# Reshaping a minibinder against a Pediococcus FAD/NAD(P)-binding protein

An exposed strand edge needs backbone hydrogen bonds, hydrophobic helix faces need cover, and charged side chains need partners or water. The site on this FAD/NAD(P)-binding protein from Pediococcus posed all three problems to a 65-residue minibinder.

Target sequence: MKIALIGAGPRNLMALERLVYWALDRRWTKDVRILIFDPFGIGGRVWNPNQNHELKMNSLASKITLFTDDSIQMEGKPHFGPTLYEWSTSIGPDFIRDHDFKHQSLLLDEVTNLTKYSYSSRALFGIYQQWFFAHVKKGCLLTFRLNFIKKRLITFNQIRINTF

Starting binder: MDKKFSKKDVLKKILKPLMDGFKLFKGKDFDKKSSSHVIEIYFVDDDDDEIIIVMYDPDKDRDDD

Predicted structure:
């Protein structure tokens, strides 16, 4: 079975997480291949980490999460994890240092000064999404092959032949 | 061959967690754009073992210009 996610924004990342974590909990044995297409990387154009650092989110960093909890009705167990704020004040600084982001110095200054009342940059949320994808990918079973393809999907045949 | 699950039964099991993740994002305030979401399901005739699920978010993750 192949699943093609067209766009690597947060909607498809959350769909990916729910499938992968559900499959992990069930110890799924059937082969599933997941292809994610986005020409701009994880987070897509909207959440590109190299966008203008002055562009801000419209929600508090402490309220932004791609994770799930017990308050949500869904298939499978919740996957607990950090909000954007919790991530930014814990895992985030090391992740930012380990990657060549255009605004790395500004992003490091941002996470150092971030409070629970802060609206983060849009770029920082994009970095959180890149970390989230890597986190979900680590949770994949051997029966799930997950490939990110930094290309626009143009033809259906790209889905069928792309199994690298 | 796993006889417990037909291809359609496997599909039904996989679609639910996928749709849960898609719907959960809808309730978050940081992306309020109304968008056309398209889910397409293909049964590929040249290989009866292949089911392809395609999930589009064209308003956010495509440059169609």
């Amino acid at each position: 079975m192949k699943i093609a996610l067209i766009g690597a924004g947060p909607r498809n990342l959350m769909a990916l997480e729910r499938l992968v974590y559900w499959a992990l909990d069930r110890r799924w044995t059937k082969d599933v291949r997941i292809l994610i297409f986005d020409p701009f990387g994880i987070g897509g154009r909207v959440w590109n980490p190299n966008q203008n650092h002055e562009l801000k989110m419209n929600s508090l960093a402490s309220k932004i999460t791609l994770f799930t909890d017990d308050s949500i009705q869904m298939e499978g167990k919740p996957h607990f994890g950090p909000t954007l704020y919790e991530w930014s004040t814990s895992i985030g600084p090391d992740f930012i240092r380990d990657h060549d982001f255009k605004h790395q110095s500004l992003l490091l200054d941002e996470v150092t000064n971030l409070t629970k009342y802060s609206y983060s940059s849009r770029a920082l949320f994009g970095i959180y999404q890149q970390w989230f994808f890597a986190h979900v990918k680590k949770g994949c079973l051997l029966t799930f092959r997950l490939n990110f393809i930094k290309k626009r999907l143009i033809t259906f045949n790209q889905i069928r032949i792309n199994t690298f | 061959m796993d006889k417990k699950f037909s291809k359609k039964d496997v599909l039904k099991k996989i679609l639910k967690p996928l749709m849960d993740g898609f719907k959960l994002f809808k309730g978050k305030d940081f992306d309020k754009k109304s968008s056309s979401h398209v889910i397409e399901i293909y049964f590929v005739d040249d290989d009866d073992d292949e089911i392809i699920i395609v999930m589009y978010d064209p308003d956010k993750d495509r440059d169609d210009d």

All structures and outcomes here were predicted by a model, and experiments might show otherwise. The starting binder laid its helix across the target's helices and paired its second strand with a target strand. Each trial mutated the parent sequence, meaning the best design so far. Residues belong to the binder unless marked as the target's.

## Trial 1: Ile14Val/Asp46Asn

Helical Ile14 touched target Met1, Leu19 and Trp28, while loop residue Asp46 formed a salt bridge with target Arg160. The variant scored level with the parent sequence and was not kept. Valine lost the tryptophan contact and asparagine only grazed the arginine, suggesting that neither interaction was essential.

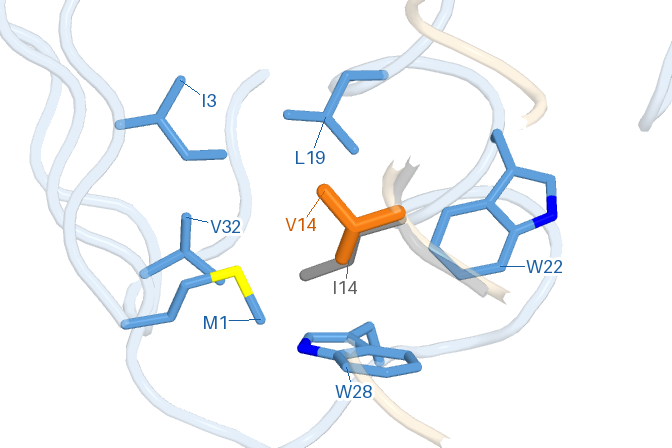
Ile14Val near target Met1, Leu19 and Trp28, with the old side chain gray, the new one orange and target residues blue. Dashes in these pictures mark polar contacts in a single prediction; the text follows the consensus of the predictions, so the two can differ.

## Trial 2: Leu18Phe/Met55Gln

Helical Leu18 rested against target Ile3, Ala15 and Leu19. In the second strand, Met55 touched target Leu5 and made backbone hydrogen bonds with target Ala4 and Ile6. The predicted effect was negative, and no reliable binding pose emerged. Either phenylalanine's bulk or glutamine's polarity may have suited this hydrophobic surface poorly.

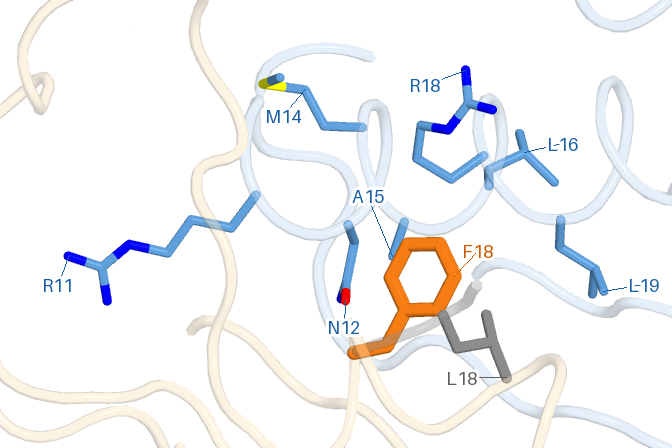
Leu18Phe overlaid on the parent pose, near target Ala15 and Leu19.

## Trial 3: Asp29Arg/Met55Pro

The backbone of loop residue Asp29 hydrogen-bonded to target Asn58, and Met55 paired with the target strand. This variant scored below the parent sequence and could not be placed with confidence. Proline lacks an amide hydrogen and probably disrupted the pairing, though arginine may have contributed.

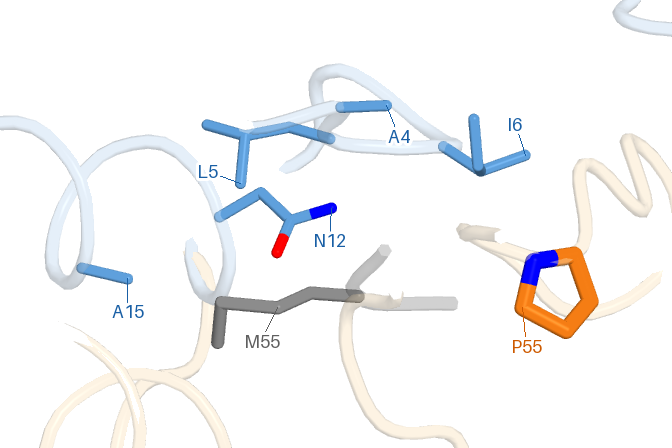
Met55Pro overlaid on the parent pose, beside target Ala4, Leu5 and Ile6.

## Trial 4: Leu24Met/Met55Leu

Helical Leu24 contacted target Met14, Arg18 and Ile72, while Met55 lay against target Leu5. The predicted effect was neutral, so the parent sequence stayed. Met24 touched target Met14, Thr68, Ile72 and Met74, and Leu55 preserved both packing and strand pairing. Conservative hydrophobic swaps appeared tolerable here.

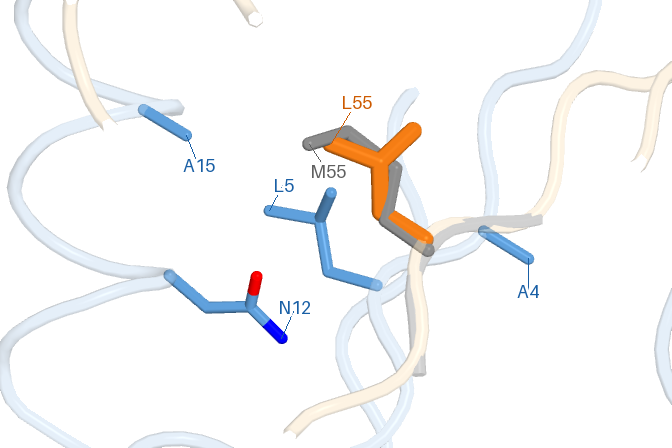
Met55Leu beside target Ala4 and Leu5.

## Trial 5: Val38Arg

Val38, in the first strand, had no persistent target contact. The mutant scored above the parent sequence and replaced it. Arg38 made no lasting contact either, leaving the gain unexplained by the interface.

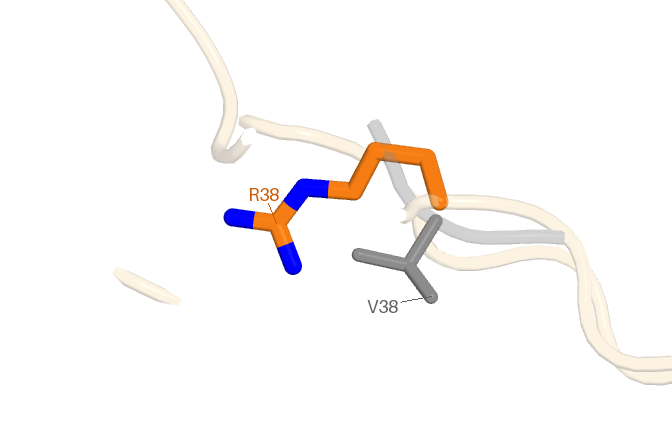
Val38Arg, with no target residue close enough to show.

## Trial 6: Ile51Glu/Asp57Gly

Second-strand Ile51 touched target Met1 and paired with target Lys2. Loop residue Asp57 paired with target Ile6, touched target Gly7 and hydrogen-bonded to the backbone of target Gly9. The predicted effect was negative, with the pose uncertain. Added charge at one end of the strand, or flexibility at the other, may have loosened the pairing.

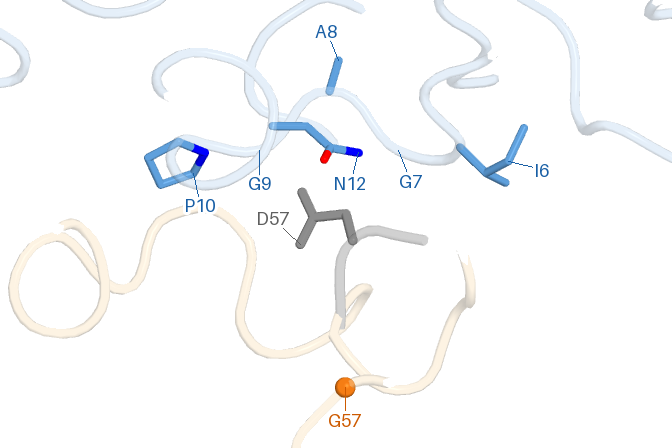
Asp57Gly overlaid on the parent pose, near target Ile6, Gly7 and Gly9.

## Trial 7: Leu18Gln

Leu18 sat among target Ile3, Ala15 and Leu19. Glutamine scored far below the parent sequence and gave no dependable pose. Burying a polar amide among hydrocarbon side chains likely cost hydration without supplying replacement hydrogen bonds.

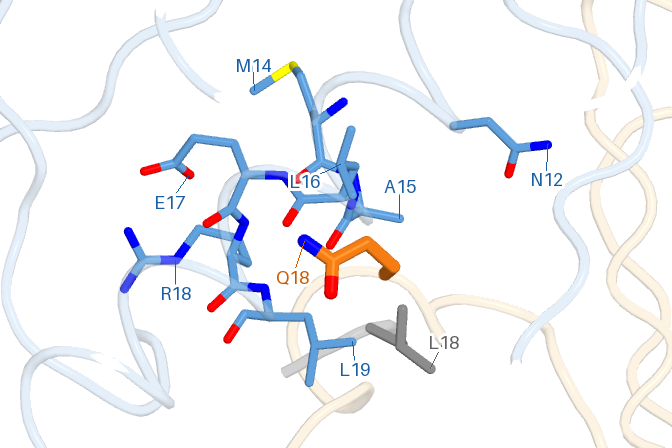
Leu18Gln overlaid on the parent pose, near target Ala15 and Leu19.

## Trial 8: Ile52Glu

From the second strand, Ile52 contacted target Phe156, Ile159 and Arg160. The mutation had a negative predicted effect and left the binder's placement unresolved. Despite the nearby arginine, this patch seemed to need hydrophobic cover more than an opposite charge.

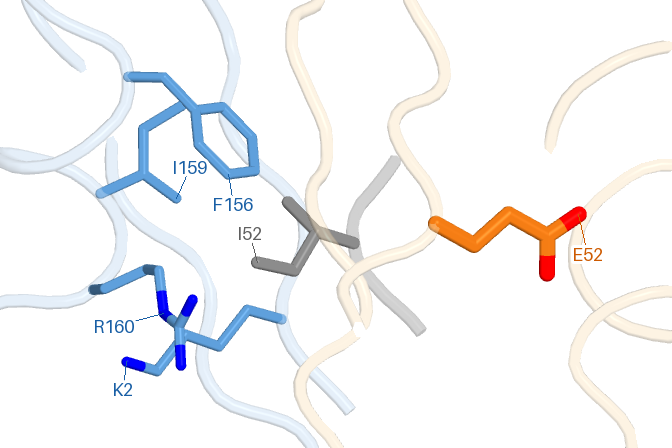
Ile52Glu overlaid on the parent pose, facing target Phe156, Ile159 and Arg160.

## Trial 9: Met1Phe/Tyr42Asn

The binder's Met1 had no regular target partner, whereas first-strand Tyr42 leaned on target Phe156. The pair scored below the parent sequence. Phe1 stayed free and Asn42 still reached the target's ring, but Leu18 lost target Leu19, Asp20 its hydrogen bond to target Glu75, and Asp46 its salt bridge. The interface may have shifted through either mutation.

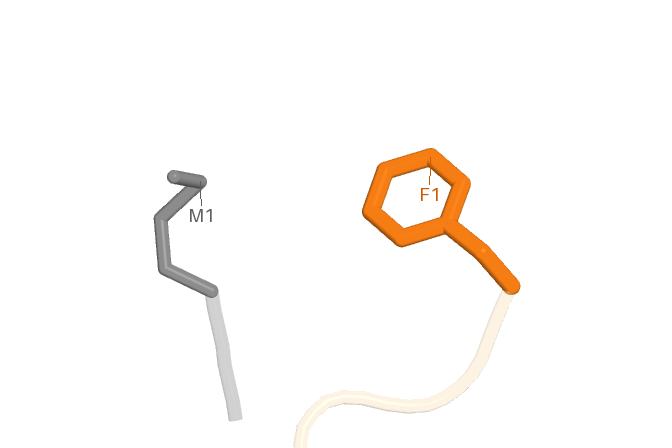
Met1Phe, with the old binder overlaid on the new pose and no target residue nearby.

## Trial 10: Lys16Asp/Val44Ala

Helical Lys16 lay against target Glu75, and first-strand Val44 brushed target Arg160. Together the mutations had a negative predicted effect. Neither new residue held a target contact, and Asp46's salt bridge disappeared. Repulsion between aspartate and the target's glutamate, or reduced packing by alanine, could account for this.

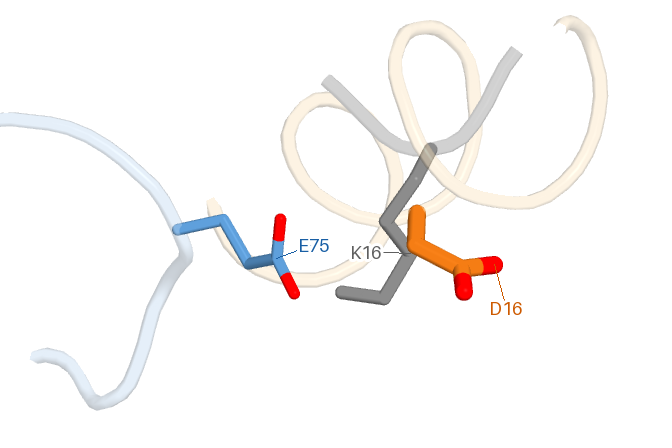
Lys16Asp near target Glu75.

## Trial 11: Lys3Glu/Lys13Ala

Loop residue Lys3 had no stable target contact, while helical Lys13 lay against target Trp22 and Trp28. Scoring below the parent sequence, the variant had no trustworthy pose. Alanine may have uncovered the aromatic rings, although the pair also made the binder more negative.

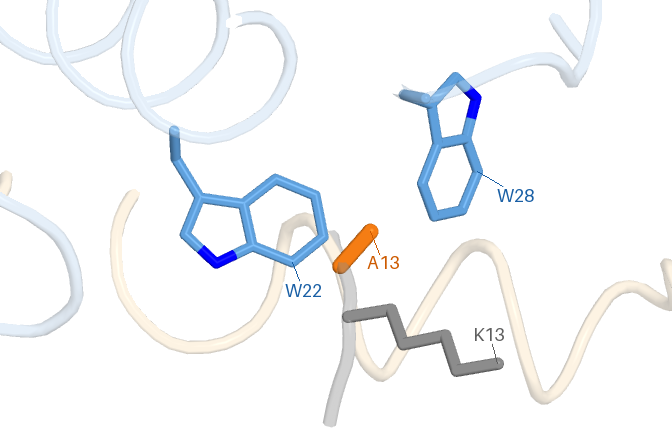
Lys13Ala overlaid on the parent pose, beside target Trp22 and Trp28.

## Trial 12: Tyr42Leu/Asp59Asn

Tyr42 touched target Phe156, and loop residue Asp59 skimmed target Val46 and Trp47. The predicted effect was negative. Leu42 kept its partner and Asn59 settled against target Val46, but Ile52 lost target Phe156 and Arg160, and Asp46 lost its salt bridge. Poorer packing around Ile52 may have outweighed the new contacts.

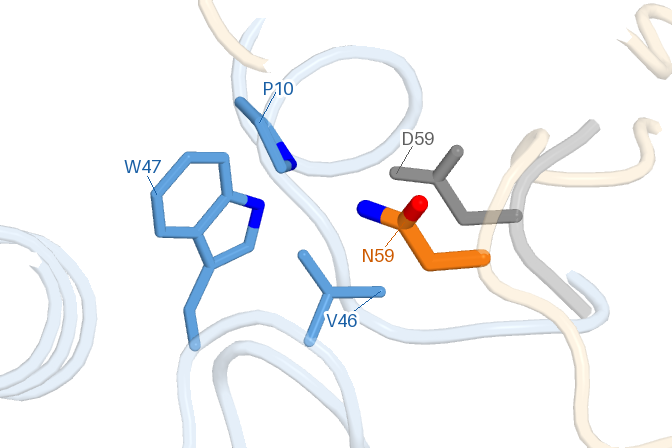
Asp59Asn near target Val46 and Trp47.

## Trial 13: Ile51Trp

Ile51 covered target Met1 while its backbone bonded to target Lys2. With tryptophan, the design scored far below the parent sequence, and its binding geometry was uncertain. The large ring probably could not fit where the strands met.

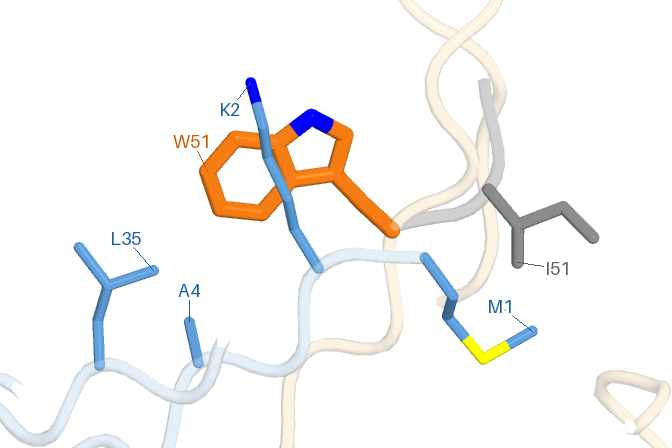
Ile51Trp near target Met1, Lys2 and Leu35.

## Trial 14: Asp20Asn/Asp57Tyr

Helical Asp20 touched target Met74 and hydrogen-bonded to the backbone of target Glu75, while Asp57 engaged target Ile6, Gly7 and Gly9. The variant scored below the parent sequence, without a convincing pose. Carboxylates accept backbone hydrogen bonds well, so either loss could have mattered, as could tyrosine's bulk.

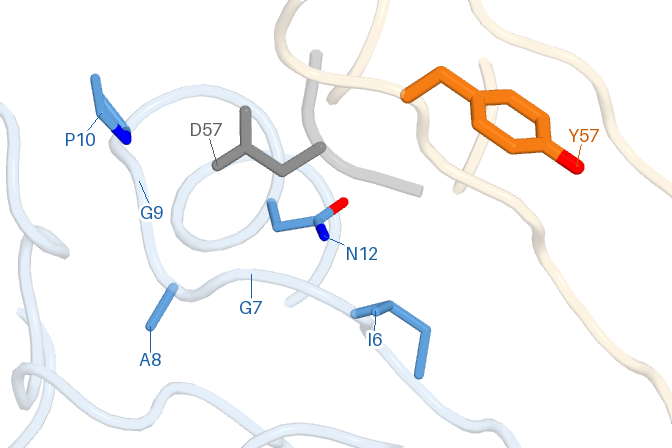
Asp57Tyr overlaid on the parent pose, near target Ile6, Gly7 and Gly9.

## Trial 15: Pro17Ile/Tyr42Gln

Helical Pro17 contacted target Arg18, Leu19 and Trp22, and Tyr42 met target Phe156. The predicted effect was positive, and both mutations joined Val38Arg in the parent sequence.

Both positions kept their partners, and Ile17 also reached target Glu75. Lys13 traded target Trp28 for a salt bridge with that glutamate, while Leu18 lost target Leu19 and Asp46 its salt bridge. Replacing proline may have steadied the helix and added hydrophobic surface, but neither mutation was tested alone.

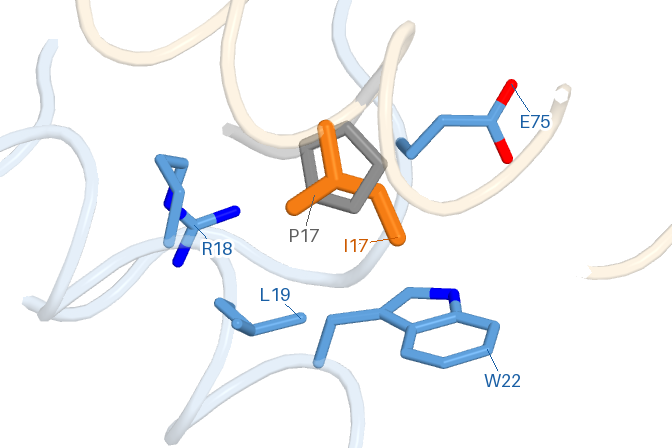
Pro17Ile among target Arg18, Leu19, Trp22 and Glu75.

## Trial 16: Phe5Met/Phe22Trp

Loop residue Phe5 had no consistent target partner, and helical Phe22 rested on target Arg11. This pair scored far above the parent sequence and was carried forward.

Met5 reached target Trp28, while the binder's Trp22 kept the arginine contact and hydrogen-bonded to target Asn12. Along the helix, Val10, Leu11 and Ile14 gained packing. An indole can donate a hydrogen bond that phenylalanine cannot, and flexible methionine fits well against aromatic rings, so both may have helped.

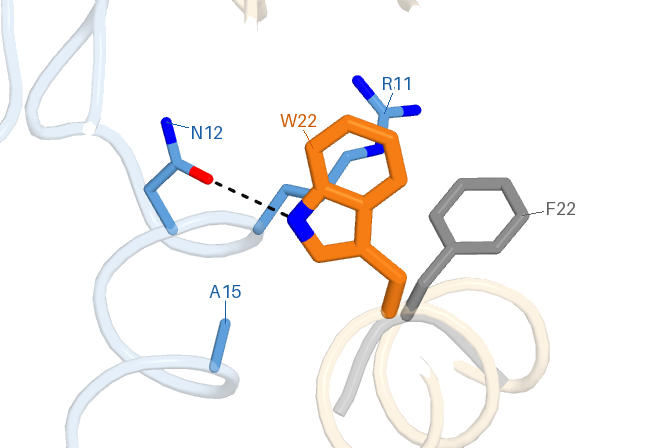
Phe22Trp beside target Arg11, Asn12 and Ala15.

## Trial 17: Lys28Arg/Glu50Gln

Loop residue Lys28 touched target Met14 and formed a salt bridge with target Asp69. Second-strand Glu50 did likewise with target Lys2 and Arg33, respectively. The variant scored about even with the parent sequence and was set aside. Arg28 added hydrogen bonds to the backbone of target Thr65 and Phe67, while Gln50 lost the salt bridge. The changes either offset each other or mattered little.

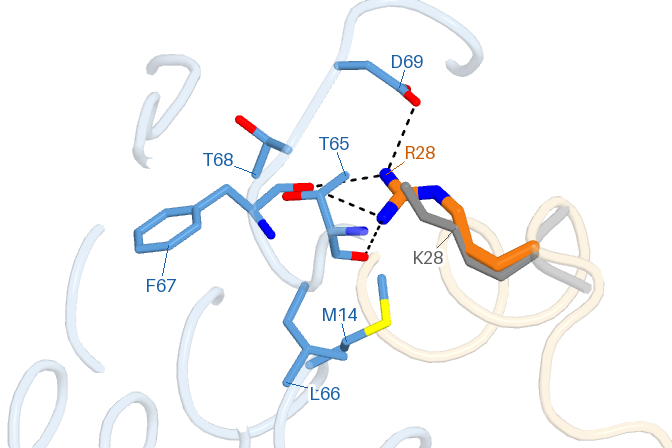
Lys28Arg near target Met14, Thr65, Phe67 and Asp69.

## Trial 18: Ile39Met/Asp49Glu

Neither first-strand Ile39 nor loop residue Asp49 maintained a target contact. The predicted effect was strongly negative. Their replacements held none either, so direct contacts did not explain the drop. Elsewhere, Val10 lost target Lys30, Leu18 lost target Ile3 and Asp20 lost target Arg18, perhaps reflecting a change in the binder's own fold.

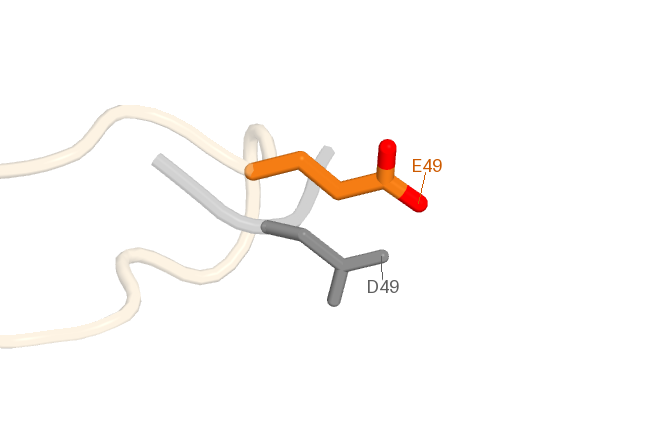
Asp49Glu, with no target residue close enough to show.

## Trial 19: Glu50Gln

Glu50 lay against target Lys2 and paired its charge with target Arg33. Alone, the mutation had a neutral predicted effect and was not adopted. Gln50 kept no stable target contact, suggesting that the salt bridge was dispensable and that Lys28Arg had also done little.

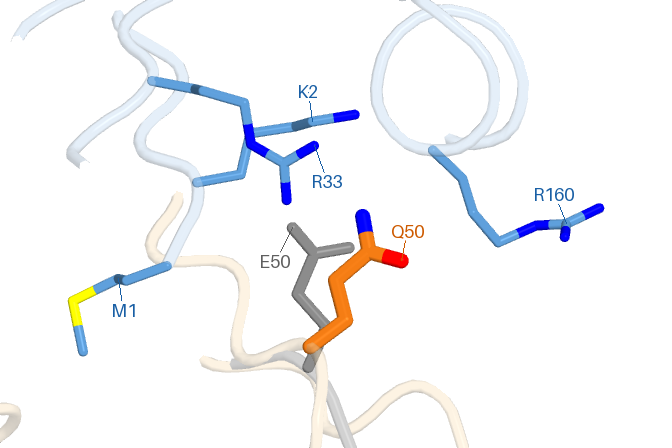
Glu50Gln near target Lys2 and Arg33.

## The resulting design

The best design, Phe5Met/Pro17Ile/Phe22Trp/Val38Arg/Tyr42Gln, scored far above the start and had a confidently predicted interface.

Final sequence: MDKKMSKKDVLKKILKILMDGWKLFKGKDFDKKSSSHRIEIQFVDDDDDEIIIVMYDPDKDRDDD

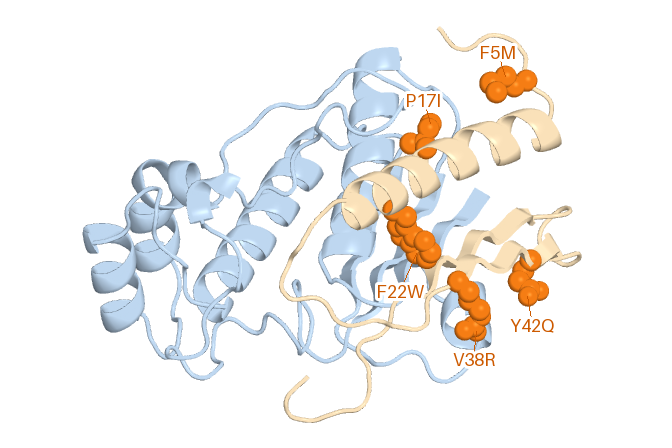
The final complex, with the target pale blue, the binder pale orange and the mutated side chains as orange spheres.

## What this target wants

The predictions favored a hydrophobic helix face beside an intact paired strand. On the binder's helix, that meant leucine at 18, with isoleucine at 17 (introduced with Gln42) and a hydrogen-bonding tryptophan at 22 (introduced with Met5). Along the strand, they favored isoleucines at 51 and 52 and methionine or leucine at 55. Arg38 helped without a steady target contact.

Paired mutations gave weaker support for keeping Lys13, Lys16, Asp20, Ile39, Asp49 and Asp57, while the salt bridges from Asp46 and Glu50 appeared optional. The clearest things to avoid were polarity at 18, great bulk at 51 and negative charge at 52, and probably proline within the paired strand.